# Mutating a nanobody against the HicA toxin

The target is HicA, the toxin of a Bacteroidota toxin-antitoxin system: MIKNTSIFLSKVEDIFSEAGYTLRYEKGNFKAGYCLLKDTKVVIVNKYFNTENRIHCLIDLIKALEIDPKRLSEKSQKLLNEIFN

The starting nanobody is: EVQLVESGGGLVEAGGSLRLSCVASGLTGSGYAGAWFRQVPGQEREFVSHISRSGKLTYYADSVKGRFTISRDNAKNAMYLQMNELKPDDTAVYYCAAYVLIPVSGGMYFVRTFWGQGTQVTVSS

Predicted complex (target, then binder):
Amino acid sequence: MIKNTSIFLSKVEDIFSEAGYTLRYEKGNFKAGYCLLKDTKVVIVNKYFNTENRIHCLIDLIKALEIDPKRLSEKSQKLLNEIFN
Amino acid sequence: EVQLVESGGGLVEAGGSLRLSCVASGLTGSGYAGAWFRQVPGQEREFVSHISRSGKLTYYADSVKGRFTISRDNAKNAMYLQMNELKPDDTAVYYCAAYVLIPVSGGMYFVRTFWGQGTQVTVSS
Repeated sequence: MIKNTSIFLSKVEDIFSEAGYTLRYEKGNFKAGYCLLKDTKVVIVNKYFNTENRIHCLIDLIKALEIDPKRLSEKSQKLLNEIFN
Repeated sequence: EVQLVESGGGLVEAGGSLRLSCVASGLTGSGYAGAWFRQVPGQEREFVSHISRSGKLTYYADSVKGRFTISRDNAKNAMYLQMNELKPDDTAVYYCAAYVLIPVSGGMYFVRTFWGQGTQVTVSS
């Protein structure tokens, strides 16, 4: 598969964990499939999303957030740079 | 409604410089992270540069590192792309993008991406 895998999703999730976010998958009818609670660093992704859609929404959120690469492991720093390219 | 308007494109000789501007209107709340992309007809839209909401974090495609500089002026809701040492290969339509946190109830947000209309940059040899 040249698109998205559960292994890649796990690596993207690690960026959030290392940056101090709590990531949850919850059932709901929310359109965007994710929410960020102000000042609490909680990310909620729609549990009905498949792997590809989970990756897409998490990457969009990474691009919108102010994630400090200095808080990340070397593997996660490399992935962060790859996400932008 | 968030709207992005690019300006500053044009025709320039190789080795020259241009400064692109992208002004955002309709922003509410927490601001936006900004980006520039470019597209040549028949090709996919290519990443050029990204700037975080605070402006402290910037990213560049390898092809433009050292020649292009992204910046922002939050008082004007504007971001800029300074393009130096332009090459014919830089010819493209340049689009700005904004990744905006949109507030919903309960103090929550979701991310939306907004795009500008594009501005043509043409670099003659």

Numbering is sequential along each chain, with no antibody scheme. The nanobody's CDR2 loop meets target Glu66, Pro69 and Phe84, while CDR3 lies across the target helix at Asp60 to Ala64 and the strand around Tyr34. Below, residues are the nanobody's unless assigned to the target. All structures and binding outcomes are computed predictions, not measurements.

## 1. p.Tyr99Gln + p.Tyr109Ile

Is this variant a better binder than the start? No, it is predicted to bind worse. In CDR3, Gln99 keeps target Lys63 but loses Ala64, while Ile109 gives up a backbone hydrogen bond to target Leu36 and packing against Lys38. Either missing ring could matter, and both tyrosines stay.

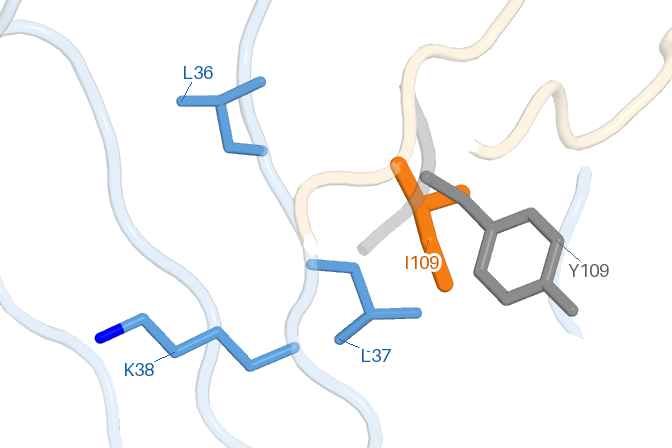
p.Tyr109Ile, with the old side chain in gray, the new in orange, and target Leu36, Leu37 and Lys38 in blue. In every panel, a dashed line is a polar contact in that particular model; the text follows the consensus of the predictions, so the two can differ.

## 2. p.Leu57Asn + p.Phe110Val

Do these mutations make the binder less effective? No, predicted binding improves, giving a new running best. In CDR2, Asn57 retains leucine's contact with target Pro69 and adds hydrogen bonds to target Glu66 and the Ile67 backbone. These may outweigh losses in CDR3, where the smaller Val110 gives up phenylalanine's packing against target Ala32 and Tyr34.

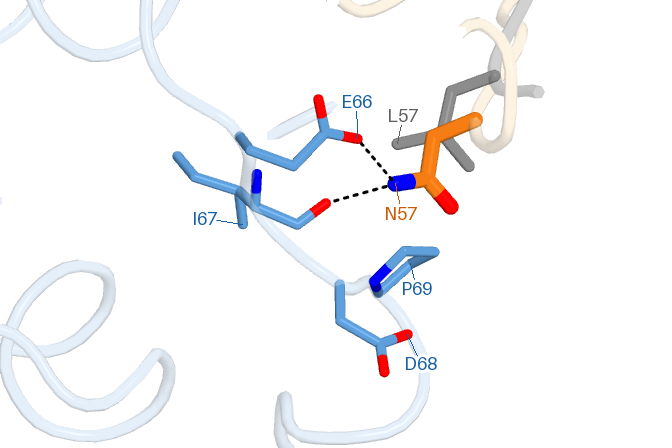
p.Leu57Asn beside target Glu66 to Pro69.

## 3. p.Met108Leu

Is this variant a weaker or stronger partner? Apparently neither, by prediction, so methionine stays. In CDR3, Met108 rests against target Phe30, Gly33 and Cys35, whereas leucine only grazes target Cys35 and Leu36. Methionine's packing seems dispensable.

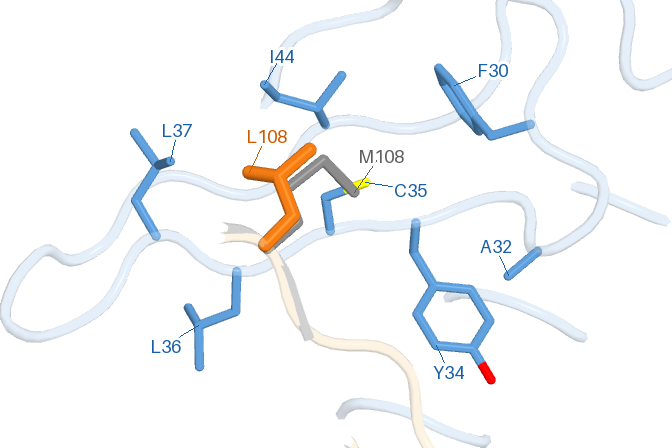
p.Met108Leu near target Phe30, Cys35 and Leu36.

## 4. p.Ser54Phe + p.Gly107Ile

Does this design beat the running best? No, predicted binding is far worse, with no reliable placement on the target. Phenylalanine lacks the hydroxyl through which Ser54 bonds to target Glu66. Isoleucine may also crowd CDR3, where Gly107 skims target Tyr34 and Cys35.

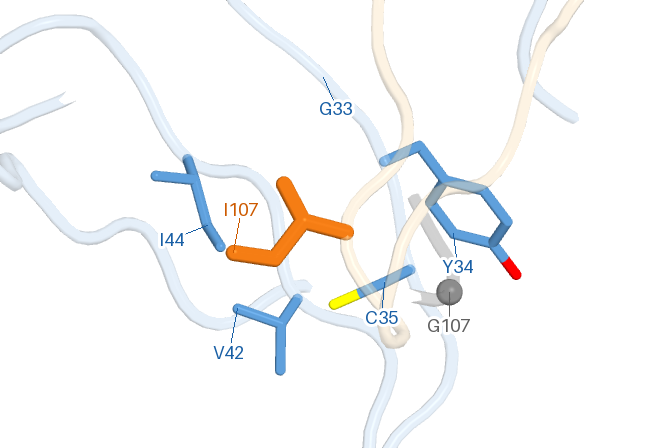
p.Gly107Ile laid onto the earlier pose, near target Tyr34 and Cys35.

## 5. p.His50Val + p.Met108Thr

Does this pair reduce binding? Yes, drastically in the prediction, which yields no trustworthy complex. Valine cannot reproduce His50's hydrogen bond to the target Lys63 backbone and may not reach target Phe84. Threonine puts a short, polar group in methionine's place. Either could be responsible.

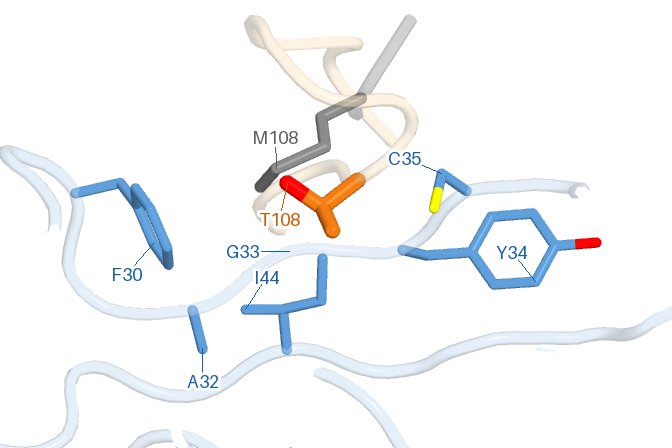
p.Met108Thr laid onto the earlier pose, near target Phe30, Gly33 and Cys35.

## 6. p.Ser52Ala + p.Tyr59His

Is this partner weaker or stronger? Weaker, the prediction suggests. In CDR2, Ala52 loses serine's hydrogen bond to target Glu66, and the smaller His59 keeps target Phe84 but loses Leu80. New CDR3 contacts apparently fail to compensate.

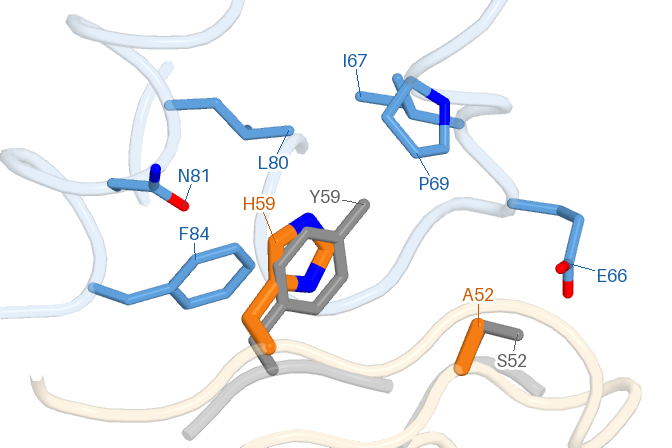
p.Ser52Ala + p.Tyr59His with target Glu66, Leu80 and Phe84.

## 7. p.Asn57Tyr + p.Tyr99His

Is this an advance on the running best? No, predicted binding is about equal, so design 2 stays. Tyr57 trades asparagine's hydrogen bonds for packing along target Glu66 to Pro69, and His99 preserves contact with target Lys63 and Ala64. Elsewhere, CDR3 gains backbone hydrogen bonds while His50 loses its bond, so the changes may cancel.

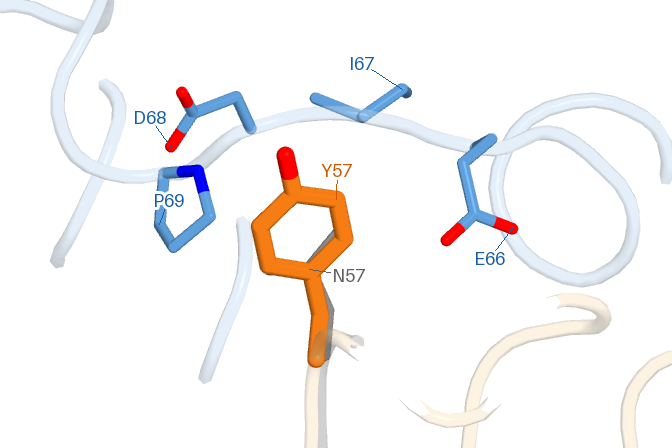
p.Asn57Tyr beside target Glu66 to Pro69.

## 8. p.Tyr59Trp + p.Met108Leu

Do these mutations impair the binder? No, it is predicted to bind better, and both carry forward. Tryptophan's larger ring adds target Pro69 to tyrosine's contacts with Leu80 and Phe84. Leu108 exchanges methionine's partners for target Tyr34. Since leucine alone is neutral in design 3, Trp59 probably drives the gain by covering more hydrophobic surface.

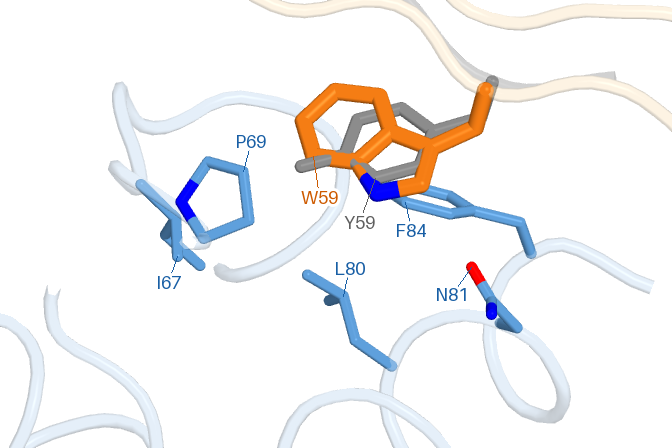
p.Tyr59Trp with target Pro69, Leu80 and Phe84.

## 9. p.Tyr99Gln + p.Tyr109Pro

Is this variant weaker or stronger? Far weaker by prediction, with no dependable binding arrangement. Glutamine removes the ring lying against target Lys63 and Ala64. Tyr109 only brushes target Tyr34, but proline restricts the backbone and removes its amide hydrogen, possibly distorting CDR3.

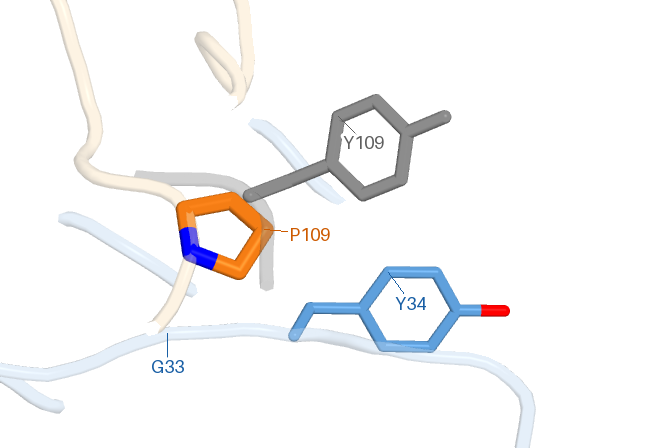
p.Tyr109Pro beside target Gly33 and Tyr34.

## 10. p.Asn57Leu

Does restoring leucine improve on the running best? No, modelled binding is worse. Leu57 still touches target Pro69 but cannot hydrogen-bond to target Glu66, and Trp59 loses its own contact with that proline. This lone reversal supports Asn57 as a contributor in design 2.

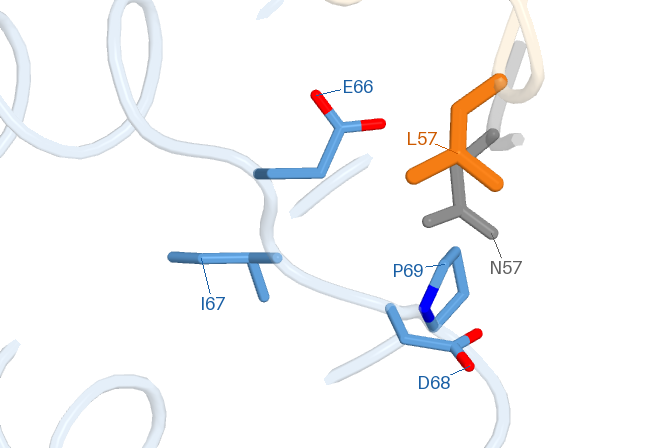
p.Asn57Leu beside target Glu66 to Pro69.

## 11. p.Ser54Asp + p.Leu101Tyr

Does this pair make the binder less effective? Yes, far less in the prediction, and its position becomes uncertain. Aspartate replaces a hydrogen-bond donor beside target Glu66 with a negative charge, inviting repulsion. Tyrosine may also be too bulky where CDR3's Leu101 meets target Ala64.

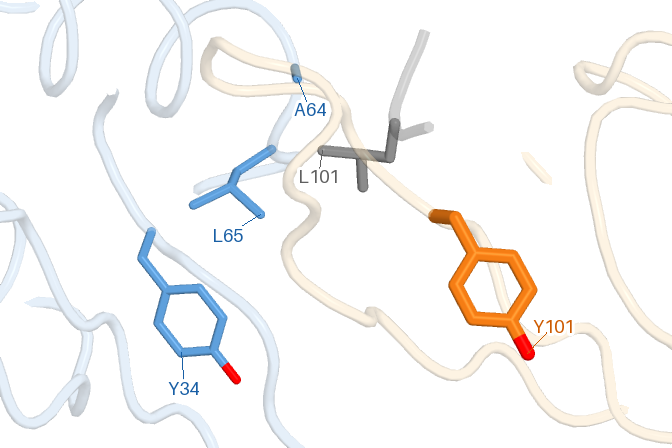
p.Leu101Tyr near target Tyr34, Ala64 and Leu65.

## 12. p.Tyr99Arg + p.Tyr109His

Is this a weaker or stronger partner? Neither, as modelled, so design 8 stays. Arg99 keeps tyrosine's packing against target Lys63 and Ala64 but brings positive charge near that lysine. His109 turns a glancing contact with target Tyr34 into a backbone hydrogen bond, perhaps offsetting the repulsion.

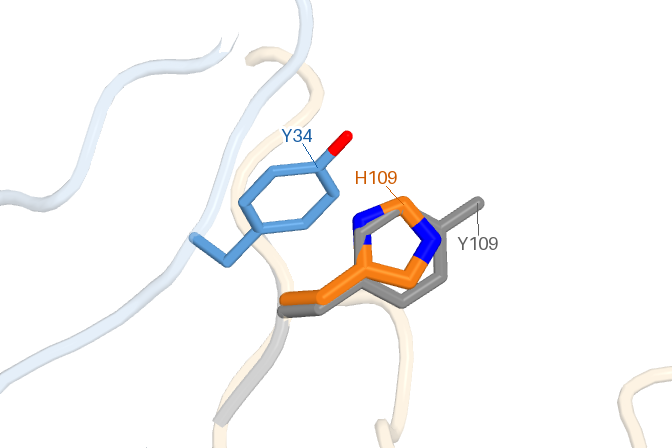
p.Tyr109His beside target Tyr34.

## 13. p.Leu101Arg + p.Gly107Leu

Does this variant outperform the running best? No, it is predicted to bind far worse. Arg101 loses leucine's contact with target Ala64 and finds no stable replacement. Leu107 reaches target Leu37, whereas glycine has no consistent partner. Lost hydrophobic packing or reduced loop flexibility could explain the drop.

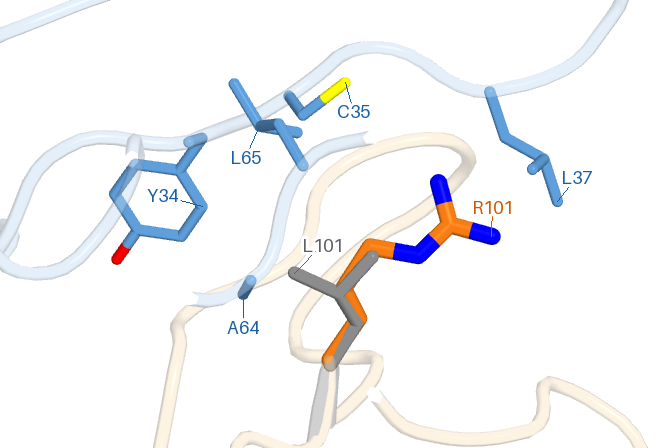
p.Leu101Arg near target Tyr34, Ala64 and Leu65.

## 14. p.Ser52Arg + p.Leu108Phe

Do these mutations weaken binding? Yes, predicted binding falls sharply. Arg52 swaps serine's hydrogen bond to target Glu66 for one to the Ile67 backbone, while Phe108 leaves target Tyr34 for Cys35, Leu37 and Ile44. The nanobody shifts, perhaps to fit the added bulk, breaking Asn57's bond to target Glu66 and Trp59's contact with target Pro69.

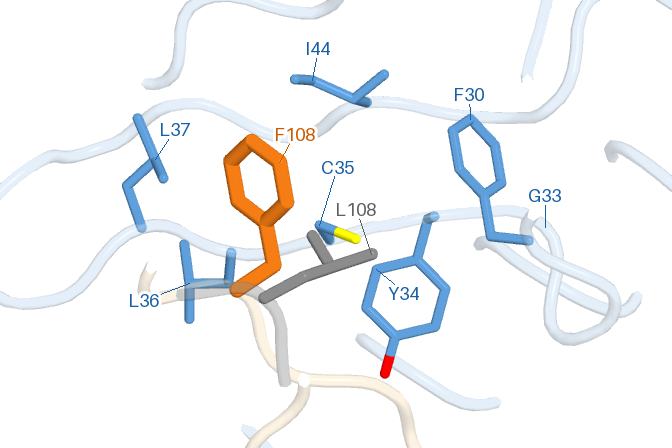
p.Leu108Phe with target Tyr34, Cys35, Leu37 and Ile44.

## 15. p.Ala33Leu + p.Val111Ile

Is this design weaker or stronger? Much weaker by prediction, with no convincing fit. In the running best, CDR1's Ala33 touches target Ala64, and CDR3's Val111 sits against target Asp60, Leu61 and Ala64. Both mutations add bulk against this helix, where room may be scarce.

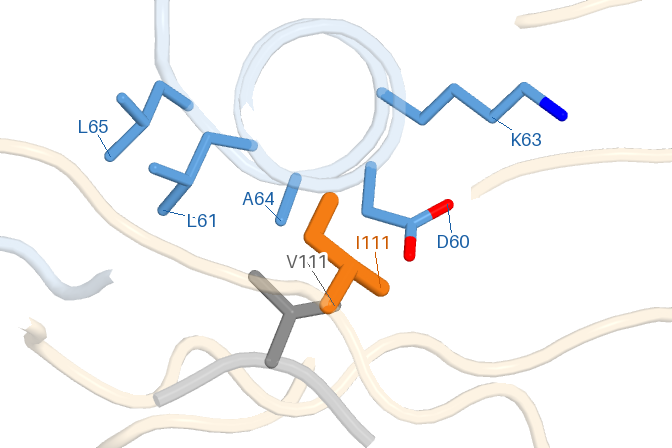
p.Val111Ile laid onto the earlier pose, near target Asp60, Leu61 and Ala64.

## 16. p.Val111Pro

Is this variant a better binder than the running best? Yes, it is predicted to bind better, and proline is kept. Pro111 retains target Asp60 and Leu61, but both it and Ala33 lose target Ala64, and His50 loses its hydrogen bond to target Lys63. The contacts do not explain the gain, though proline may stiffen CDR3 in a useful shape.

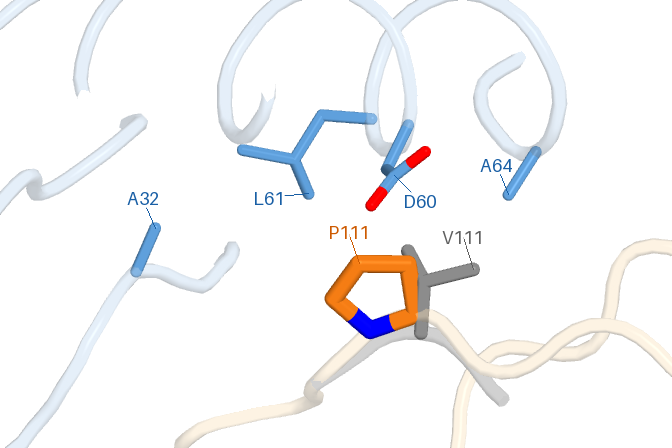
p.Val111Pro near target Asp60, Leu61 and Ala64.

## What this target wants

The overall best is design 16, carrying p.Leu57Asn + p.Tyr59Trp + p.Met108Leu + p.Phe110Val + p.Val111Pro. It is predicted to bind far better than the start, with a confidently modelled interface.

Its sequence is: EVQLVESGGGLVEAGGSLRLSCVASGLTGSGYAGAWFRQVPGQEREFVSHISRSGKNTWYADSVKGRFTISRDNAKNAMYLQMNELKPDDTAVYYCAAYVLIPVSGGLYVPRTFWGQGTQVTVSS

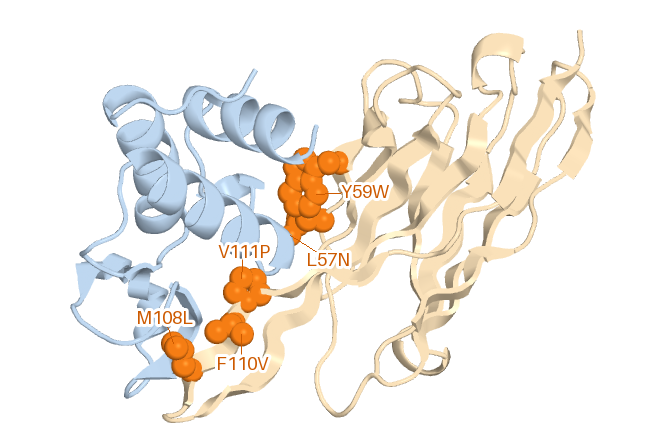
The final complex, with the target pale blue, the nanobody pale orange and mutated side chains as orange spheres.

The predictions favor small hydrogen-bond donors around target Glu66: Ser52, Ser54 and Asn57, supported by the CDR2 backbone. Nearby, they favor a broad aromatic, Trp59, across target Pro69, Leu80 and Phe84, with Phe47 and His50 also meeting that phenylalanine.

In CDR3, they favor compact Pro111 and hydrophobic Leu101 against the target helix, plus a residue at 99 that reaches both target Lys63 and Ala64. Contacts around target Tyr34 look more adaptable, accepting methionine or leucine at 108.

They disfavor leucine at 57. They also caution against bulk or charge at 52, 54 and 101, larger residues at 33, 107 and 111, valine at 50 and proline at 109, although those warnings all come from paired mutations whose separate effects are unknown.